Side-chain substitutions in a minibinder against a phosphotyrosine protein phosphatase domain

The target is a phosphotyrosine protein phosphatase I domain-containing protein from Syntrophomonadaceae. Its site comprises a short helix, the loops on either side, and a loop further along the chain.

Target sequence: MKILLVCTGNTCRSPMAAAMLSKILQDKGADFEQYHIVSAGLAAGSGWPASPGAVYAMQLQGLDISGHRSQPLHQDLVEKADIILTMTATQREYMLDKYPDHMRKIDTLAGMAGEIGRDILDPFGMDAVKYVESASEIKRLMIRVADKLISRLDEQ

Starting 90-residue binder: QELLDFFREILKGFTLKEIAYYIVEFFIMIDPSNKGAKFDKNKKELLIFDEDGEIVAIYDADDIKSKEEFIKILVEEAGYDEEELKYLLQ

Modelled complex:
């Protein structure tokens, strides 16, 4: 199962989301070899490290994303993904307009967690507290997303 | 200080453009009142601001040839602390 996490720059929210989903699936006893988690950005450059705030927020949770490098979203990532999760509704709407043939696998992170209409704060350009708040919100939602991913794979 | 030590190790593997991006973002993260500089990843530009929030200089990241030149710009034009920058980039 390939999960694609999407934000704008692929240096803040989506790298944090990817690291936390991996950890949450592992903590729930999921067979992590059946999950392939990647992230990309709608307006991302290639090869940029995760922001210091994102690295710091993940370090506080014992997670290391210092090796992350950004990538732009491209057609091949969309085609290969089984599930695509955006950080905001605006990002989801952009994806639906650009990739209408893939609409069934595109949702917001919060929407898949059952909180339709909730956007995840963009901490870019803000202090460490805002990065930690964004990370905490992602983690809370991802616990429920991880349960749904496990249930979906068990039904196959 | 522990934060400076943590990021100094991470920065050792970075290119000069990555350092320019990271340092600007690091000091904003520490104190959001640090608004003297921004880095535009898309244009690969270092932007310098005055106290009123107006752009007063734009540097193409490709034209910054050394850590010493980068430190000089940030200290002299954006009000950064020279000793902290030297510590992070040594």
């Amino acid at each position: 199962m390939k999960i694609l996490l999407v934000c704008t720059g692929n240096t803040c929210r989506s790298p944090m989301a990817a690291a936390m989903l991996s950890k949450i699936l592992q903590d729930k006893g999921a067979d992590f070899e059946q999950y392939h988690i990647v992230s990309a950005g709608l307006a991302a450059g290639s090869g940029w490290p995760a922001s210091p705030g994102a690295v710091y927020a993940m370090q506080l949770q014992g997670l290391d994303i210092s090796g992350h490098r950004s990538q732009p979203l491209h057609q091949d990532l969309v085609e290969k993904a089984d599930i695509i999760l955006t950080m905001t509704a605006t990002q989801r709407e952009y994806m639906l307009d650009k990739y209408p043939d893939h609409m069934r696998k595109i949702d917001t992170l919060a929407g898949m967690a059952g909180e339709i209409g909730r956007d995840i704060l963009d901490p870019f350009g803000m202090d460490a507290v805002k990065y930690v708040e964004s990370a905490s919100e992602i983690k809370r939602l991802m616990i429920r997303v991880a349960d749904k991913l496990i249930s979906r794979l068990d039904e196959q | 200080q522990e934060l400076l030590d943590f990021f100094r190790e991470i920065l050792k593997g970075f290119t000069l453009k990555e350092i320019a991006y990271y340092i600007v973002e690091f000091f904003i993260m520490i104190d959001p009142s640090n608004k003297g500089a921004k880095f535009d990843k898309n244009k690969k530009e270092l932007l310098i601001f005055d106290e009123d929030g107006e752009i007063v200089a734009i540097y193409d990241a490709d034209d910054i040839k050394s850590k010493e030149e980068f430190i000089k710009i940030l200290v002299e034009e954006a009000g950064y602390d020279e000793e902290e920058l030297k510590y992070l980039l040594q």

All structures and effects here are computed, and none has been confirmed by experiment. Initially, the binder's first helix lies against target Val55, Tyr56, Gln59 and Ser66, while its second runs from target Trp48 across Pro52 to Ala128. Each candidate is made from, and compared with, the best design so far, called the incumbent.

The first candidate, F6N/F14R/E25K, scores far below the starting design. It yields no reliable pose, so only the former contacts are known: binder Phe6 with target Val55 and Gln59, Phe14 with Pro49, and Glu25 with Pro52 and Phe124. Replacing aromatic rings with polar groups may spoil this largely nonpolar packing, although the charge reversal could also contribute.

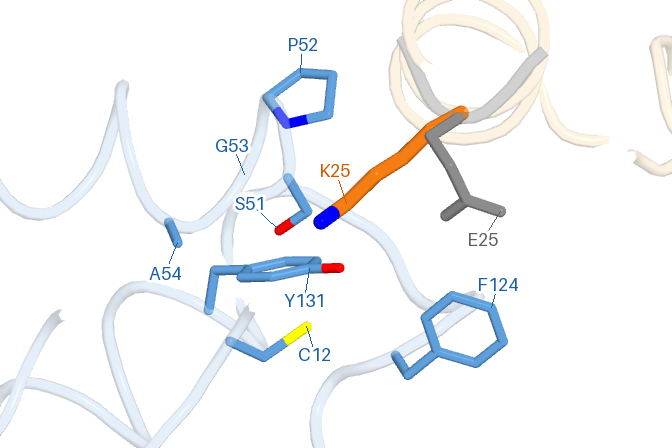
E25K, laid onto the earlier pose near target Pro52 and Phe124, with the old side chain gray, the new one orange and target residues blue. Each close-up shows one of several predicted models, with close polar atoms joined by dashes; the text follows the consensus of the predictions, so the two can differ.

Y22I/F26V/K41Q is predicted to weaken binding greatly. In the second helix, binder Ile22 still touches target Pro49 and Pro52, but loses Ser51 and the tyrosine's hydrogen bond to the Ala50 backbone. Binder Val26 and Gln41 retain target Pro52 and Trp48, respectively. Small branched side chains probably cover the prolines less well than rings do.

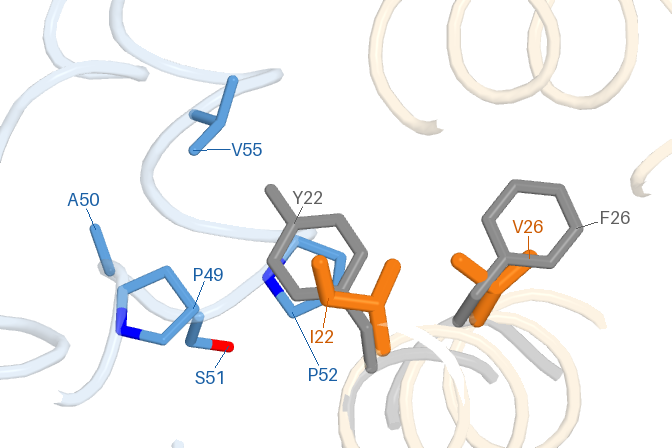
Y22I and F26V beside target Pro49, Ala50, Ser51 and Pro52.

With F14Y/Y22F/K41Y, predicted affinity increases, and this candidate becomes the incumbent. In a binder loop, Tyr14 keeps target Pro49, adds Arg69 and hydrogen-bonds to the Ser66 backbone. Binder Phe22 gives up the Ala50 hydrogen bond and settles on target Pro52 and Val55. Binder Tyr41 extends beyond target Trp48 to Thr11, Ala44 and Gly45, and bonds to the Gly9 backbone. Tyrosine's ability both to pack and to hydrogen-bond may help, but the credit cannot be divided.

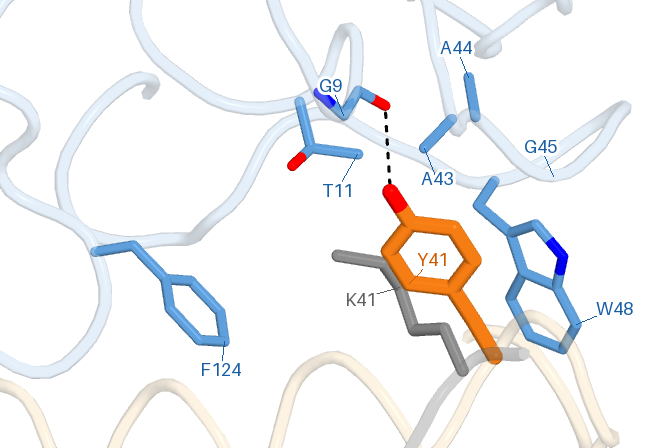
K41Y among target Gly9, Thr11, Ala44, Gly45 and Trp48.

For Y21Q/P32I/K44R, the predicted effect is strongly negative, and no dependable pose emerges. In the incumbent, binder Tyr21 rests on target Trp48 and Pro49 and bonds to the Pro49 and Ser51 backbones. Binder Pro32 meets target Met126 and Asp127, and Lys44 lies along Trp48. Any of these may have been disturbed.

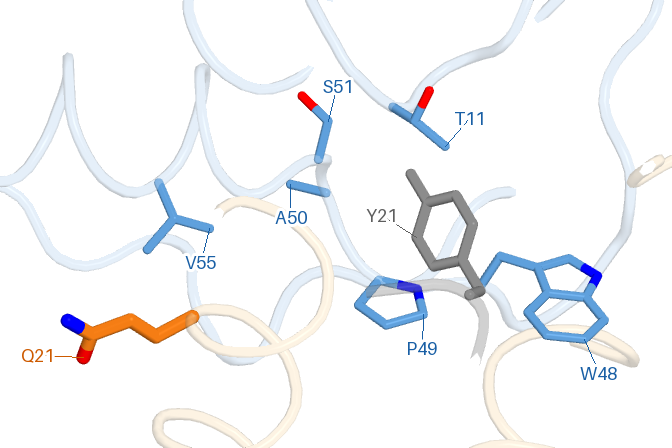
Y21Q, laid onto the earlier pose near target Trp48, Pro49 and Ser51.

Y21P/E54N/A57G scores above the incumbent and replaces it. Binder Pro21 keeps only target Trp48, while positions 54 and 57 have no stable target contact before or after. Binder Phe22 gains target Pro49, and Tyr41 moves from Gly9, Thr11 and Ala44 to Phe124. Proline often stacks well on tryptophan, though it can strain a helix, and the contacts do not clearly explain the gain. The hydrogen bonds of Tyr21 appear dispensable.

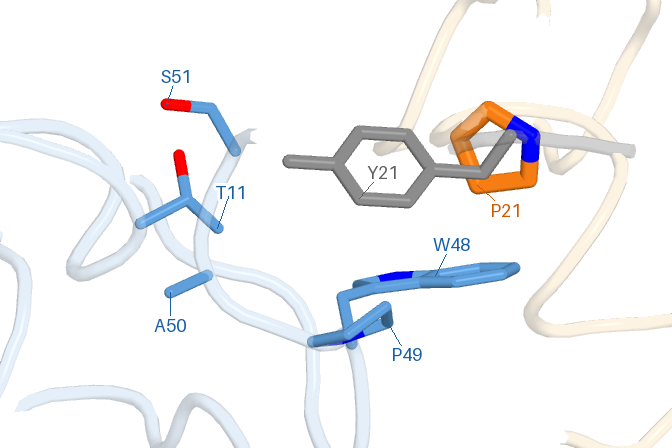
Y21P beside target Trp48, Pro49 and Ser51.

L3I/I10V/K17L leaves predicted affinity essentially unchanged, so the incumbent stays. Each binder position retains its target partner: 3 with Tyr56, 10 with Ser66 and 17 with Trp48. These positions seem to tolerate some variation in aliphatic shape.

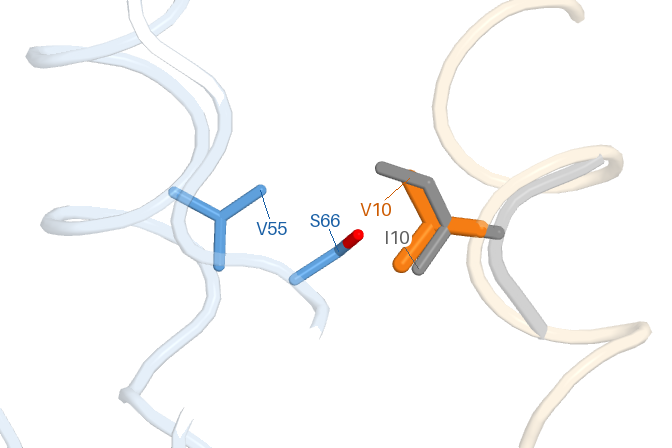
I10V next to target Val55 and Ser66.

Predicted affinity decreases sharply with Y14F/F22R/P32L, which cannot be placed on the target with confidence. Binder position 14 loses the hydroxyl that bonded to target Ser66, and Pro32, which touched target Asp127, is replaced. Arginine at binder position 22 would put a charge among target Pro49, Pro52 and Val55, a plausible cost in such nonpolar surroundings.

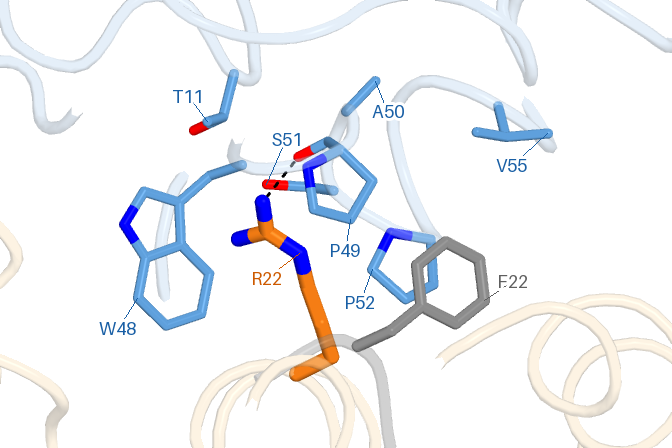
F22R near target Pro49, Pro52 and Val55.

F7L/E25Y/F26W also scores far below the incumbent. Binder Leu7 loses the phenylalanine's hold on target Pro52, Val55 and Tyr56. Binder Tyr25 keeps target Phe124 but trades Pro52 for Gly125, and Trp26 leaves Pro52 and only grazes Met126. Every substituted residue has thus left Pro52, suggesting that the bulkier rings unseat the binder from this helix.

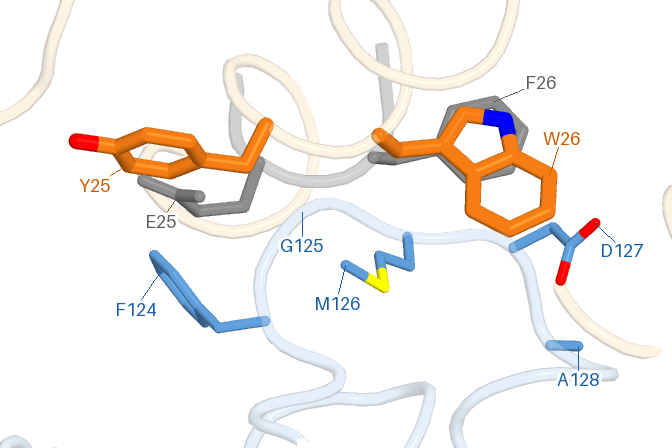
E25Y and F26W, with the old binder laid onto the new pose, near target Phe124, Gly125 and Met126.

Q1S/G13K/K17L is predicted to strengthen binding and is carried forward. Binder position 1 makes no lasting contact either way, and Lys13 lacks even the glycine's faint touch on target Arg69. Binder Leu17 lies on target Trp48, as the lysine did. Leucine suits an indole face, yet K17L brought no net gain in its earlier combination. The contacts leave the improvement unexplained, though lysine may stabilize the first helix better than glycine.

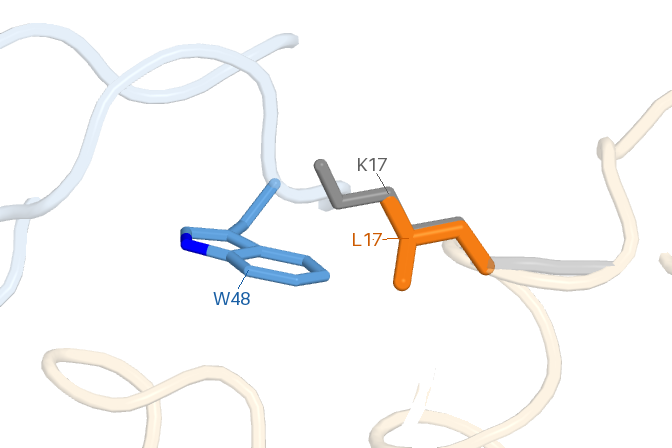
K17L against target Trp48.

The predicted effect of F7M/I23V/Y41K is neutral, and the incumbent is retained. Binder Met7 holds target Pro52 but releases Val55 and Tyr56, while Lys41 holds Trp48 but releases Phe124. Binder position 23 stays off the interface. Flexible methionine and the hydrocarbon stem of lysine may supply enough packing to stand in for the rings.

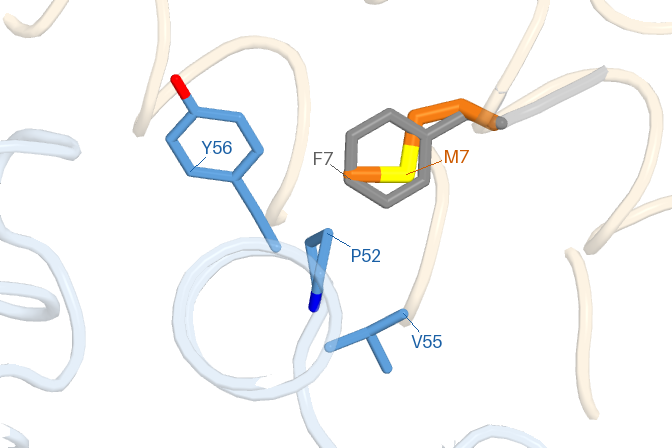
F7M beside target Pro52, Val55 and Tyr56.

Y14S/I28E/M29R has a large negative predicted effect and gives no credible pose. Serine is probably too short to span target Pro49, Ser66 and Arg69 as binder Tyr14 does. At the end of the second helix, charges replace binder Ile28, which covered target Gly125, and Met29, which covered Gly53 and Ala128. These small target residues offer no opposing charge.

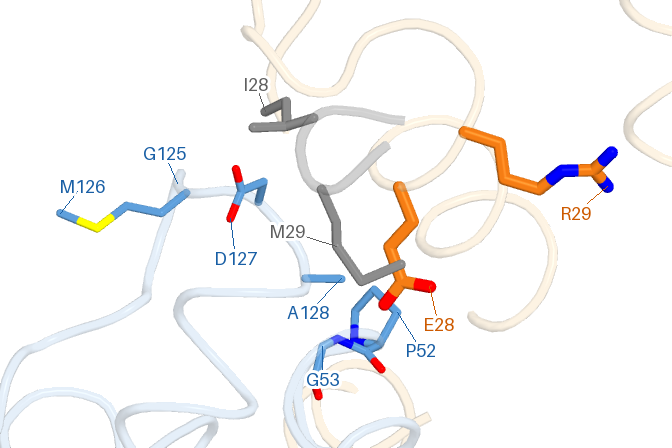
M29R and I28E, laid onto the earlier pose near target Gly53, Gly125 and Ala128.

With F7A/I10E/E18G, predicted affinity falls steeply, again without a trustworthy pose. Alanine removes the ring that binder Phe7 laid on the target helix, and glutamate brings charge to where Ile10 met target Ser66. Glycine eliminates the salt bridge from binder Glu18 to target Arg69 and may loosen the second helix. Their separate costs are unknown.

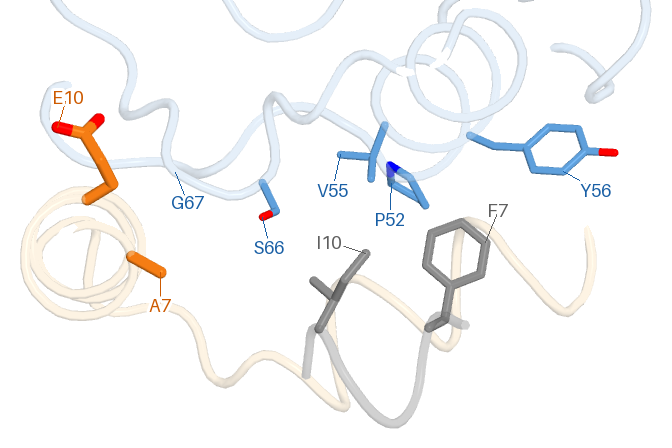
F7A and I10E, laid onto the earlier pose near target Pro52, Val55, Tyr56 and Ser66.

E25Y/P32E/F39Y is predicted to weaken binding substantially. Binder Tyr25 again exchanges target Pro52 for Gly125. Binder Glu32 loses target Asp127, perhaps through charge repulsion, and Tyr39, on the first strand, no longer rests on target Trp48. The repeated shift suggests that tyrosine fits poorly between target Pro52 and Phe124.

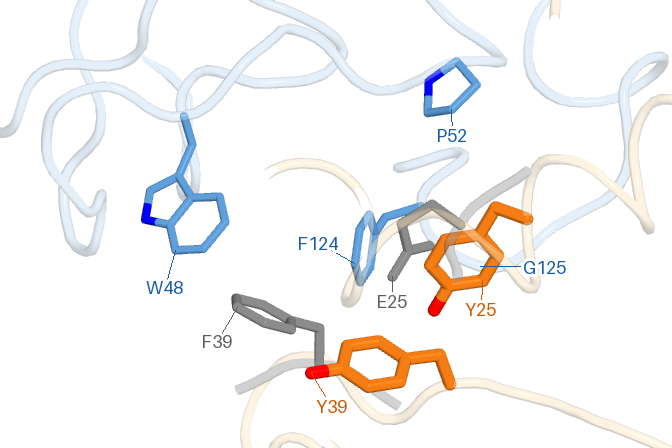
E25Y and F39Y with target Trp48, Pro52, Phe124 and Gly125.

F7L/F22Y/E25S scores well below the incumbent. Binder Leu7 reaches only target Pro52, Tyr22 keeps Ser51 and Pro52 but loses Pro49 and Val55, and the shorter Ser25 loses Phe124. Since Met7 was tolerated with equally narrow contact, the large decrease may owe more to binder positions 22 and 25, or to leucine's branched shape.

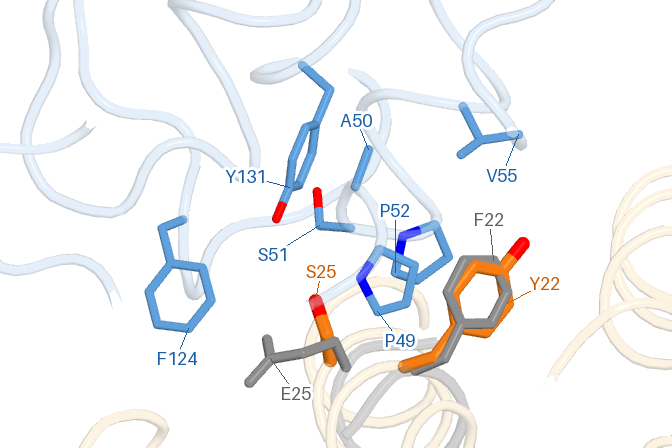
F22Y and E25S near target Pro49, Pro52, Val55 and Phe124.

For F6L/Y14L/M29Q, predicted affinity decreases markedly. Binder Leu6 keeps target Gln59 but not Val55, and Leu14 loses the Ser66 hydrogen bond and scarcely reaches Pro49 and Arg69. Binder Gln29 leaves target Ala128 and forms hydrogen bonds with Tyr131 and the Gly53 backbone. These bonds apparently cannot repay the lost packing, which also affects binder Phe7 and Phe22.

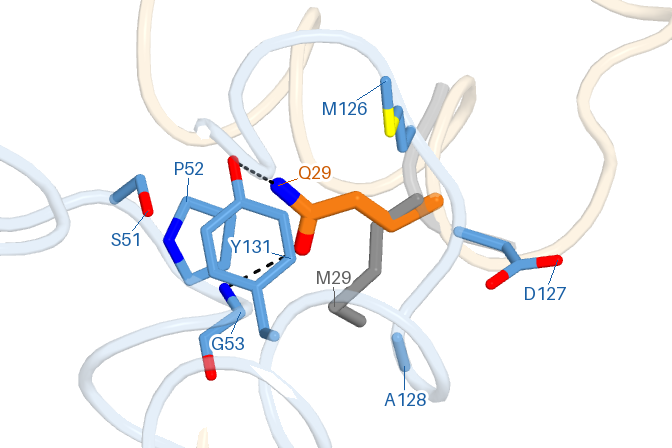
M29Q among target Pro52, Gly53, Ala128 and Tyr131.

F7M/I10V/Y41K scores level with the incumbent and is not adopted. Binder Met7 touches target Pro52 and Tyr56, Val10 moves from Ser66 to Val55, and Lys41 again keeps only Trp48. Binder Lys13 gains a salt bridge with target Asp64 and a hydrogen bond to Ser66, which may offset packing lost here and at binder Glu18 and Phe22.

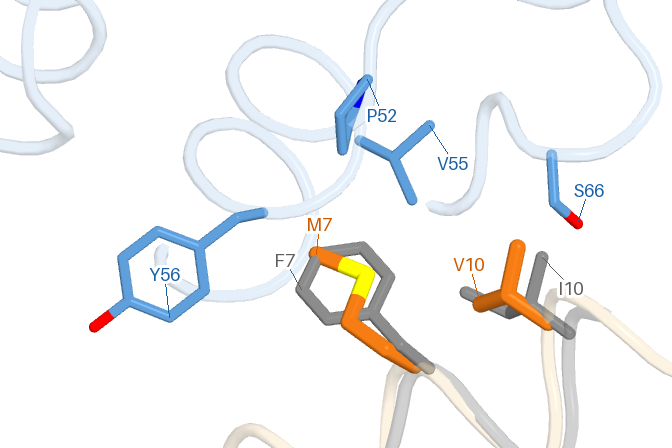
F7M and I10V beside target Pro52, Val55, Tyr56 and Ser66.

The best design is therefore the incumbent that combines F14Y/Y22F/K41Y, Y21P/E54N/A57G and Q1S/G13K/K17L. Its predicted affinity is far above that of the starting design, and its interface is modelled with confidence.

Final sequence: SELLDFFREILKKYTLLEIAPFIVEFFIMIDPSNKGAKFDYNKKELLIFDEDGNIVGIYDADDIKSKEEFIKILVEEAGYDEEELKYLLQ

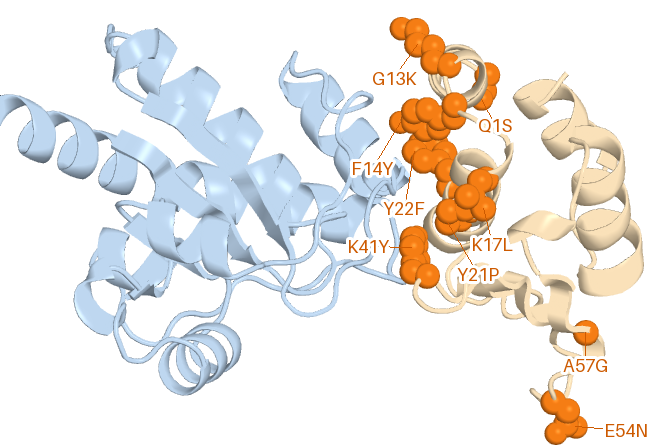
The final complex, with the target pale blue, the binder pale orange and side chains that differ from the start as orange spheres.

The predictions favor a binder that covers target Pro49, Pro52 and Val55 with nonpolar side chains: phenylalanine at binder positions 6, 22 and 26, and phenylalanine or methionine at 7. Target Trp48 is flanked by binder Leu17, Pro21, Phe39, Tyr41 and Lys44, with lysine also acceptable at 17 or 41. At the edge, the preferred binder residues are Tyr14, which bonds to the target Ser66 backbone, and Glu18, which pairs with target Arg69. Binder Glu25, Ile28, Met29 and Pro32 cover the stretch from target Phe124 to Ala128, and every candidate altering any of them scores far lower.

Because substitutions were always made in groups, these preferences remain inferences. The predictions argue against charged residues at binder positions 22, 28 and 29, small ones at 7 and 14, bulkier ones at 25 and 26, and trading broad nonpolar packing for new hydrogen bonds.